The target was ThiS from Bacillaceae, a small sulfur-carrier protein of thiamine biosynthesis. Its site consisted mostly of strands and adjoining loops, with exposed backbone edges and hydrophobic side chains set among charged ones.

Target sequence: MKLKINGDVVQVPDALKSVKELLEHLKLNDQIIIAEVNEEIIQNEKQNNTQIKENDKIELVRFVGGG

Starting minibinder, 93 residues: SIRERLIRFFRSLTAAEFLALSDDEILRRVAAAVELPAESIEEARARFRIARAEDGDLRLSYEDEGGRRQAVVITVPKDPGDPPRVRAAEFVQ

Predicted structure:
């Protein structure tokens, strides 16, 4: 399936079902990532339960420095 | 820097003050905080984007001085007397 991630079209396996699985595919699962799906921020505890689908607009950011 | 000015602005607010601001009020104030020119309202909307969670948390994204996309994330505490948490963020590559 194709996703728009941070403004770029990215091909990912159709087997990916959730934001958390997407982050694992991108090798970001050991980082704290703030995700937005279709202009809605996804709280970290909801990442495993938020589904992704063809053509979703996804924005991924990570925190800079220690906070 | 734009990042430092944005962090300082949001940290100057209480949680109550932050929650009372509309998106347009936030855009106007962040444009002032980074010293955009007098025509800045249209430029602020072109440069800054707001995304919100249902609980009032906010992400402000922008381009830095080098043209890179950056963000600040404002987390609203459960206690309204506490200041919001303000953290810098960057877009993953």
């Amino acid at each position: 399936m194709k996703l728009k991630i941070n403004g770029d079209v990215v091909q990912v396996p159709d087997a990916l079902k959730s934001v958390k699985e997407l982050l694992e595919h991108l090798k970001l699962n050991d980082q704290i990532i703030i995700a937005e799906v279709n202009e809605e921020i996804i709280q970290n505890e909801k990442q495993n339960n938020t589904q992704i689908k063809e053509n979703d607009k996804i924005e991924l950011v990570r925190f800079v420095g220690g906070g | 820097s734009i990042r430092e000015r944005l962090i300082r602005f949001f940290r100057s607010l209480t949680a109550a003050e932050f929650l009372a601001l509309s998106d347009d009020e936030i855009l106007r104030r962040v444009a002032a905080a980074v010293e955009l020119p007098a025509e800045s309202i249209e430029e602020a909307r072109a440069r800054f984007r707001i995304a919100r969670a249902e609980d009032g948390d906010l992400r402000l994204s922008y381009e830095d001085e080098g043209g890179r996309r950056q963000a600040v994330v404002i987390t609203v505490p459960k206690d309204p007397g506490d200041p919001p948490r303000v953290r810098a963020a960057e877009f993953v590559q």

All structures and binding effects described here were computed, and confirming them would take experiments.

In the starting model, the binder's fourth strand and the loop after it, from R87 to V92, ran along target residues E59 to V64. Its first strand and the following loop met target E36, I41, Q43 and K46. From the middle strands, binder R59 and R69 formed salt bridges with target E36 and E59, respectively. Each candidate was made from the current lead, initially this design, and compared with it.

The first candidate combined R52W, A53I and V92S, and scored far below the start. In the first strand, binder R52 had only grazed target E39, E40 and I41, while A53 had rested on I41. Binder V92 had nestled against target L28, L60, V61 and R62. The candidate could not be placed reliably on the target. Serine may have given up useful hydrophobic contact, or the larger residues may have crowded the first strand, but the effects could not be separated.

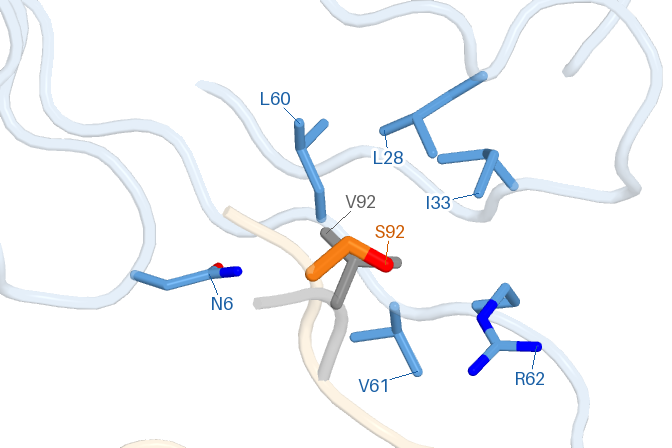
Binder edit V92S, with the old side chain in gray, the new one in orange, and target N6, L28, I33, L60, V61 and R62 in blue. In every panel, a dashed line is a polar contact in that particular model; only those that persist from model to model count as bonds in the text.

S61A, in the binder's second strand, was predicted to bind better and became the current lead. Neither side chain made lasting contact with the target, but the first strand engaged differently. Binder R52 gained a backbone hydrogen bond with target I41, and target E39 gained a salt bridge from R49 and contact with A51. Binder R59 lost its contact with target V61. The benefit therefore appeared indirect, perhaps arising from a small adjustment of the binder's sheet.

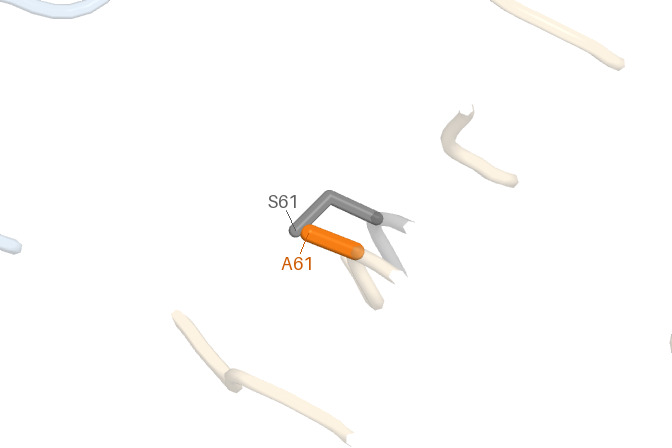
Binder edit S61A, with no target residue near enough to draw.

R52P was strongly disfavored by the calculation. Binder R52 had been pairing its backbone with target I41, and with proline there, no dependable complex emerged. Proline lacks an amide hydrogen and fits poorly within most strands, so it plausibly disturbed this pairing.

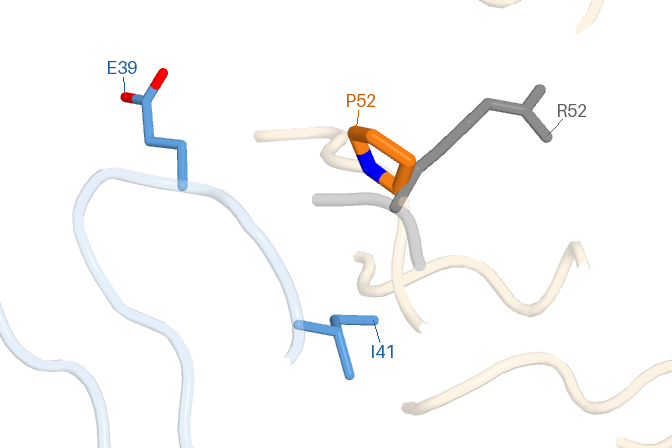
Binder edit R52P, overlaid on the current lead's pose beside target E39 and I41.

E90M, in the fourth strand, was expected to hurt. Methionine kept the backbone hydrogen bond with target R62 and still lay against R62 and V64, but it could not replace the glutamate's salt bridge to R62. Binder A51 also lost contact with target E36 and E39. Since the local packing survived, the negative charge seemed to have value of its own.

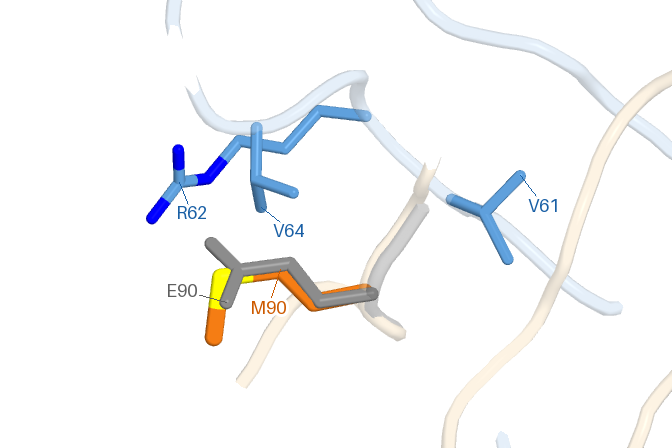
Binder edit E90M beside target V61, R62 and V64.

R52W on its own scored far below the current lead. Tryptophan only brushed target I41, and the backbone hydrogen bond to that residue disappeared. So did the salt bridge from binder R49 to target E39 and the contacts of A51 with target E36 and E39. Although arginine had bonded through its backbone, its side chain apparently mattered to how the whole strand sat.

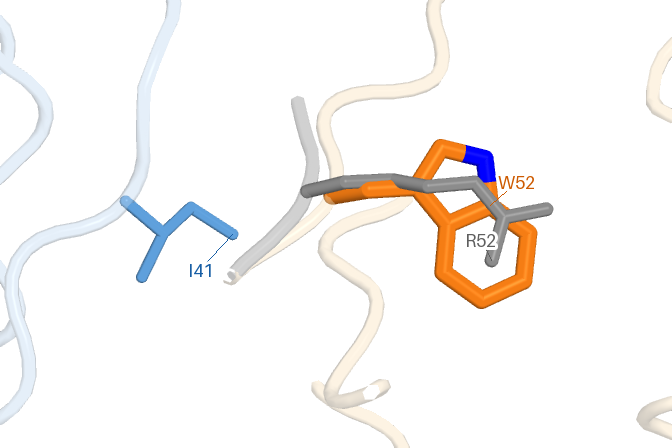
Binder edit R52W next to target I41.

V92L was predicted to bind far worse. In the loop after the fourth strand, valine had made backbone hydrogen bonds with target N6 and L60 while fitting against L28, L60, V61 and R62. The leucine candidate had no trustworthy bound arrangement. Leucine is also hydrophobic, so this spot may depend on valine's compact, beta-branched shape, which the earlier serine also lacked.

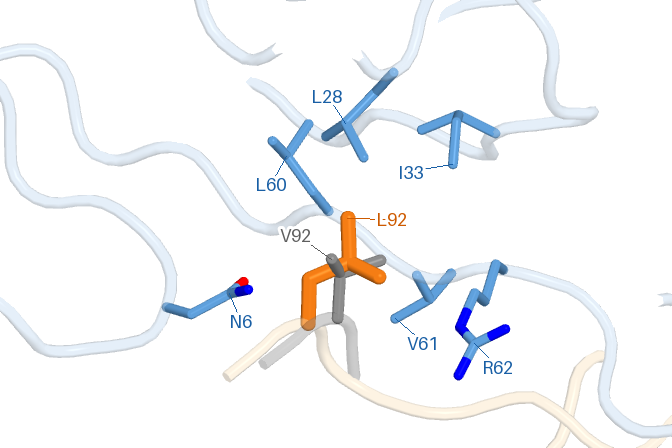
Binder edit V92L among target N6, L28, I33, L60, V61 and R62.

Together, R3F, R52E and F91K were predicted to be very harmful. Binder R3, in the first helix, had hardly reached target V64, whereas R52 had paired with target I41 and F91 had covered target N6, E59 and V61. The new complex was too uncertain for its contacts to be read. Losing the aromatic ring and adding an acid near target E39 and E40 were both plausible causes, though neither was tested alone.

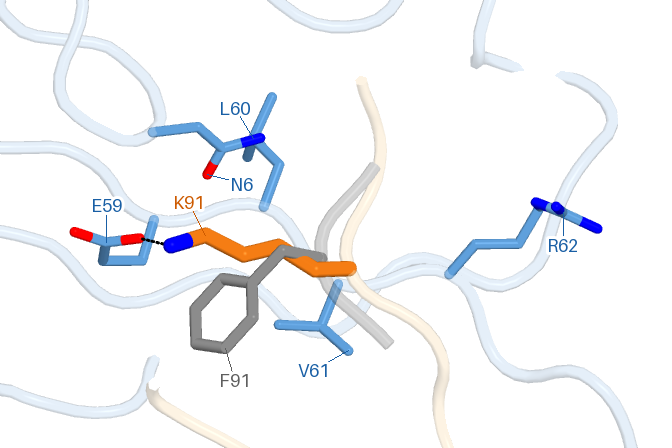
Binder edit F91K with target N6, E59, L60, V61 and R62.

The candidate with R59Q, V73L and A89V scored below the current lead. In the second strand, Q59 traded the salt bridge with target E36 for a hydrogen bond and leaned on I41. In the third, L73 kept valine's contact with target F63 but lost I34. In the fourth, V89 extended alanine's reach from target F63 to V61 and R62 as well. Binder R49 also switched from target E39 to E36. The added hydrophobic contact apparently did not make up for the other changes, but no single edit could be blamed.

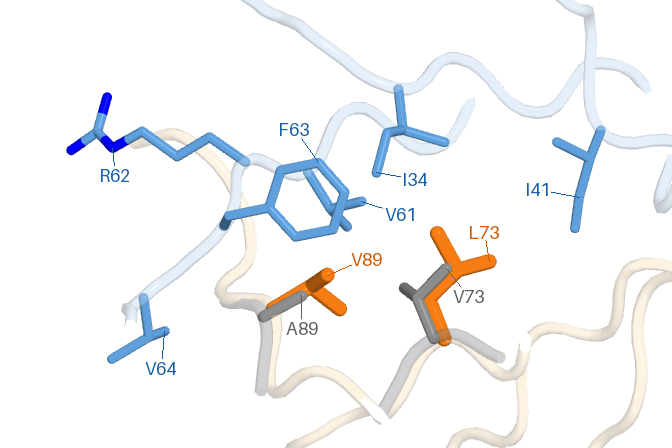
Binder edits A89V and V73L with target I34, I41, V61, R62, F63 and V64.

The calculation favored L58M, which joined S61A in the current lead. This second-strand residue only skimmed target I41, whether as leucine or as methionine, so the contacts did not explain the gain. The more flexible side chain may have fitted better within the binder itself.

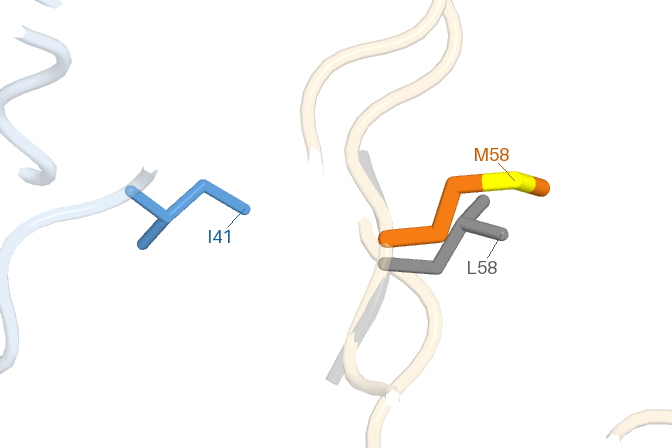
Binder edit L58M near target I41.

A46E was predicted to be harmless but brought no gain, and it was not kept. The position lay in the binder's fourth helix, where neither alanine nor glutamate engaged the target consistently.

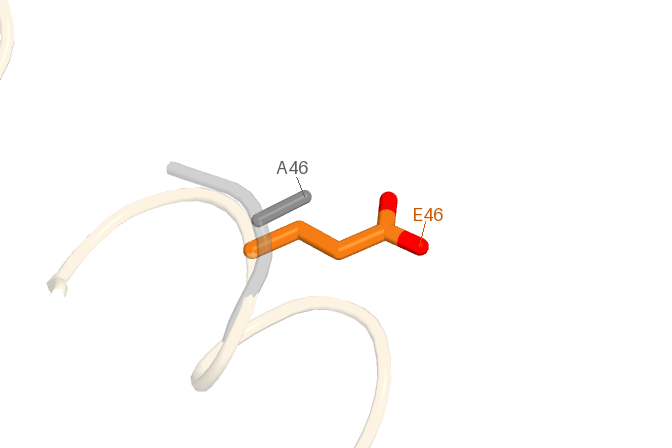
Binder edit A46E, with no target residue within drawing range.

Combining R59Q, V73D and A88P was expected to hurt badly. Binder R59 had formed a salt bridge with target E36, V73 had sat against target I34 and F63, and A88 had paired its backbone with target V64. No reliable binding mode was found afterward. Aspartate beside a hydrophobic patch was a reasonable suspect, because burying a charge is costly, but its effect was mixed with those of the other edits.

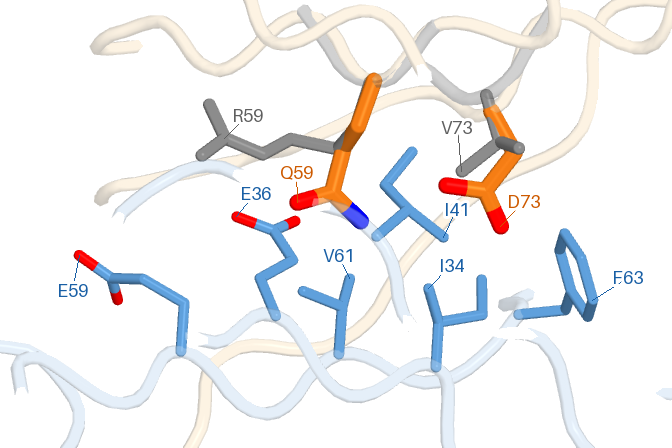
Binder edits R59Q and V73D, overlaid on the current lead's pose with target I34, E36, I41, E59, V61 and F63.

A71K, in the third strand, scored far below the current lead. Alanine had made no lasting target contact, while lysine formed salt bridges with target E36 and E59. Elsewhere, binder R59 gained contact with target I41, A51 lost target E36, and R49 left both its salt bridge with target E39 and its position near the like-charged K57. Binder R59 and R69 already served the acids that lysine reached, so the extra charge may have unsettled an existing network more than it added to it.

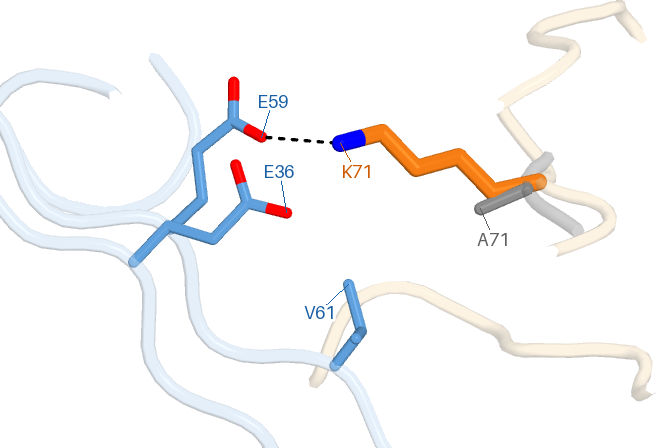
Binder edit A71K with target E36, E59 and V61.

The charge reversal R59E was heavily disfavored. Arginine's salt bridge with target E36 gave way to an acid facing an acid, although the glutamate did touch target V61. The first strand rearranged too: binder R49 moved from target E39 to E36, A51 lost E39 and gained I41, and R52 lost its backbone bond with I41. Repulsion at target E36 probably disturbed this whole side of the interface.

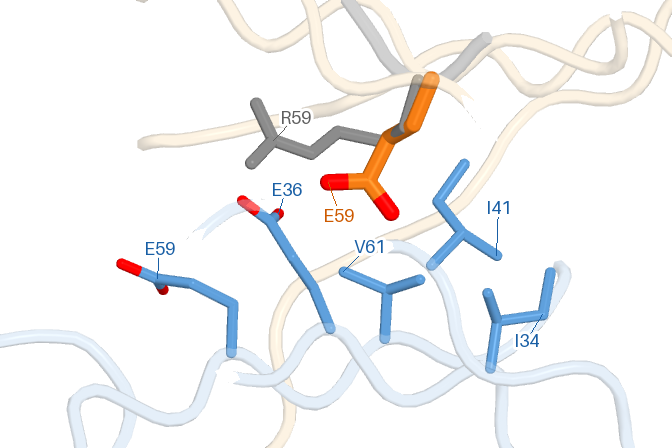
Binder edit R59E with target I34, E36, I41, E59 and V61.

With D55N, P84L and A88P, the binder was predicted to bind better, and all three edits passed into the current lead. In the fourth strand, P88 kept alanine's backbone hydrogen bond with target V64, as proline can through its carbonyl, and added packing against that residue. In the loops, N55 gave up aspartate's hydrogen bond to target Q43 for a glancing contact, and position 84 had no steady target partner before or after. The proline's packing was a plausible source of the gain, but it was not isolated. Its presence here did suggest that the earlier failure involving A88P owed more to R59Q or V73D.

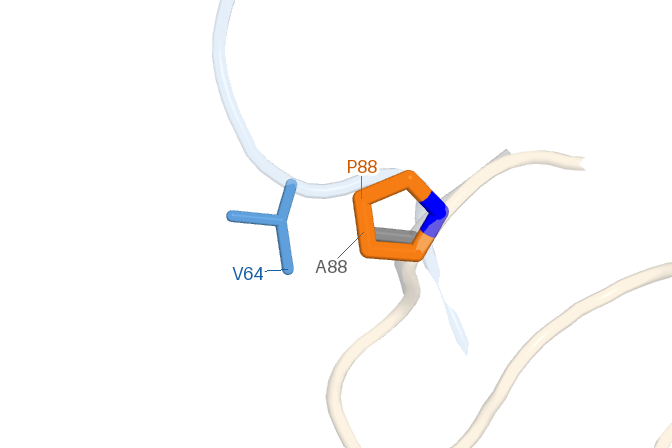
Binder edit A88P beside target V64.

D64N scored about level with the current lead and was left out. Neither residue at this second-strand position held a contact with the target, consistent with the charge mattering little there.

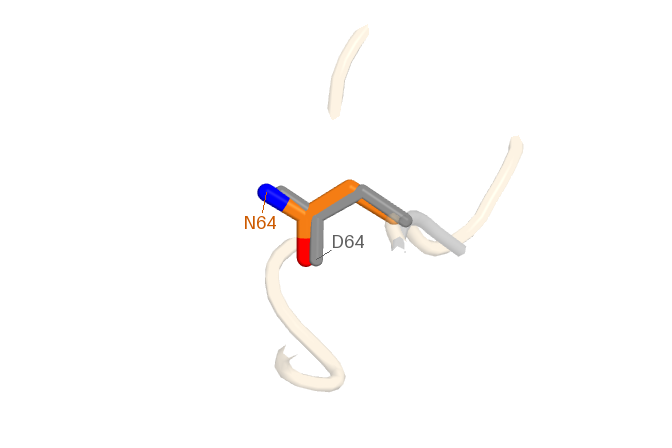
Binder edit D64N, with no target residue close enough to show.

The calculation was likewise indifferent to R5K, so the current lead stood. The edit preserved a positive charge in the first helix, at a position that had no persistent target contact in either form.

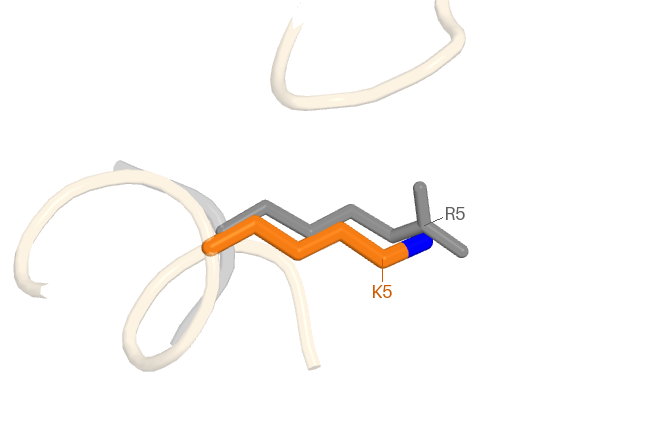
Binder edit R5K, with no target residue near enough to appear.

D57E was predicted to be harmful. Both acids, in the second strand, made only marginal contact with target I41 and Q43. The charge was unchanged, and the contacts offered no explanation for the cost of the longer side chain.

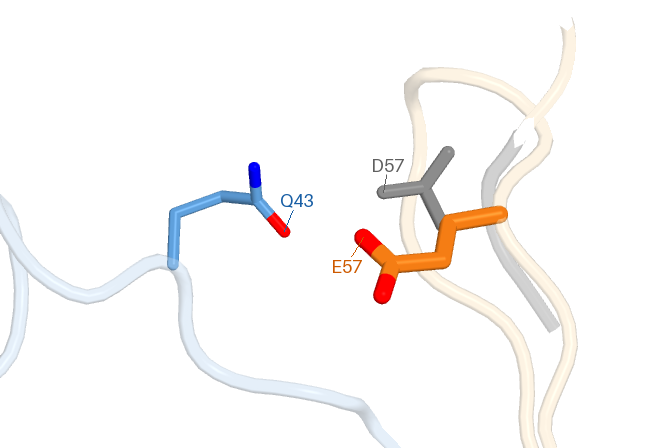
Binder edit D57E near target Q43.

A31V, E39A and R47K together were expected neither to help nor to hurt, and were not carried forward. These binder positions lay in the third helix, a loop and the fourth helix, respectively. None engaged the target steadily before or after editing.

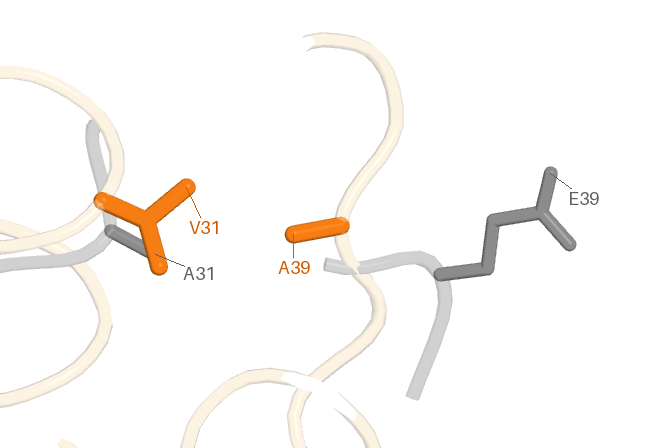
Binder edits A31V and E39A, with no target residue close enough to draw.

The best design overall carried S61A, L58M, D55N, P84L and A88P. It was predicted to bind far better than the start, and its interface was modelled with confidence.

Final sequence: SIRERLIRFFRSLTAAEFLALSDDEILRRVAAAVELPAESIEEARARFRIARAENGDMRLAYEDEGGRRQAVVITVPKDPGDPLRVRPAEFVQ

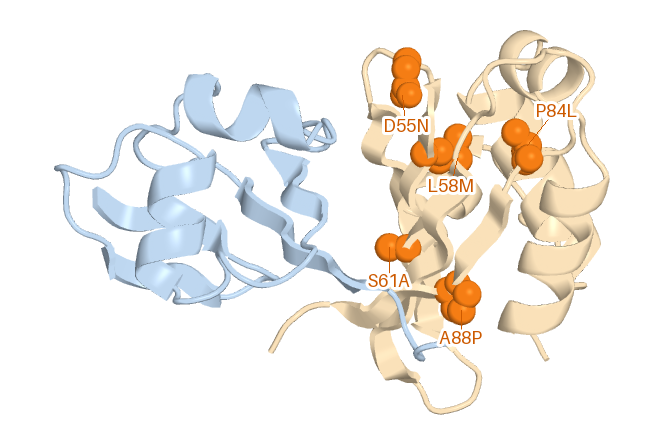
The whole final complex, with the target in pale blue, the binder in pale orange, and side chains that differ from the start as orange spheres.

Taken together, the predictions favored a binder that paired its backbone with the target on both sides of the site. On one side, binder P88, E90 and V92 bonded to target V64, R62 and L60. The preferred side chains were a compact valine at 92 and an acid at 90 facing target R62, with aromatic F91 retained over target V61 and proline accepted at 88. On the other side, binder R52 paired with target E39 and I41, flanked by the small A51 and A53. Between these edges, the best model kept hydrophobic V73 against target I34 and F63, and set binder R49, R59 and R69 opposite target E39, E36 and E59. Alanine at binder position 61 and methionine at 58 were favored despite little or no direct contact.

The predictions argued against proline or tryptophan at binder position 52, leucine at 92, methionine in place of the acid at 90, an acid at 59, a longer acid at 57 and an added lysine at 71. Charged residues at 73 and 91 were also suspect, although they were tried only alongside other edits. New contacts were not enough in themselves: the favored candidates preserved the backbone pairing and kept complementary charges facing target E36 and R62.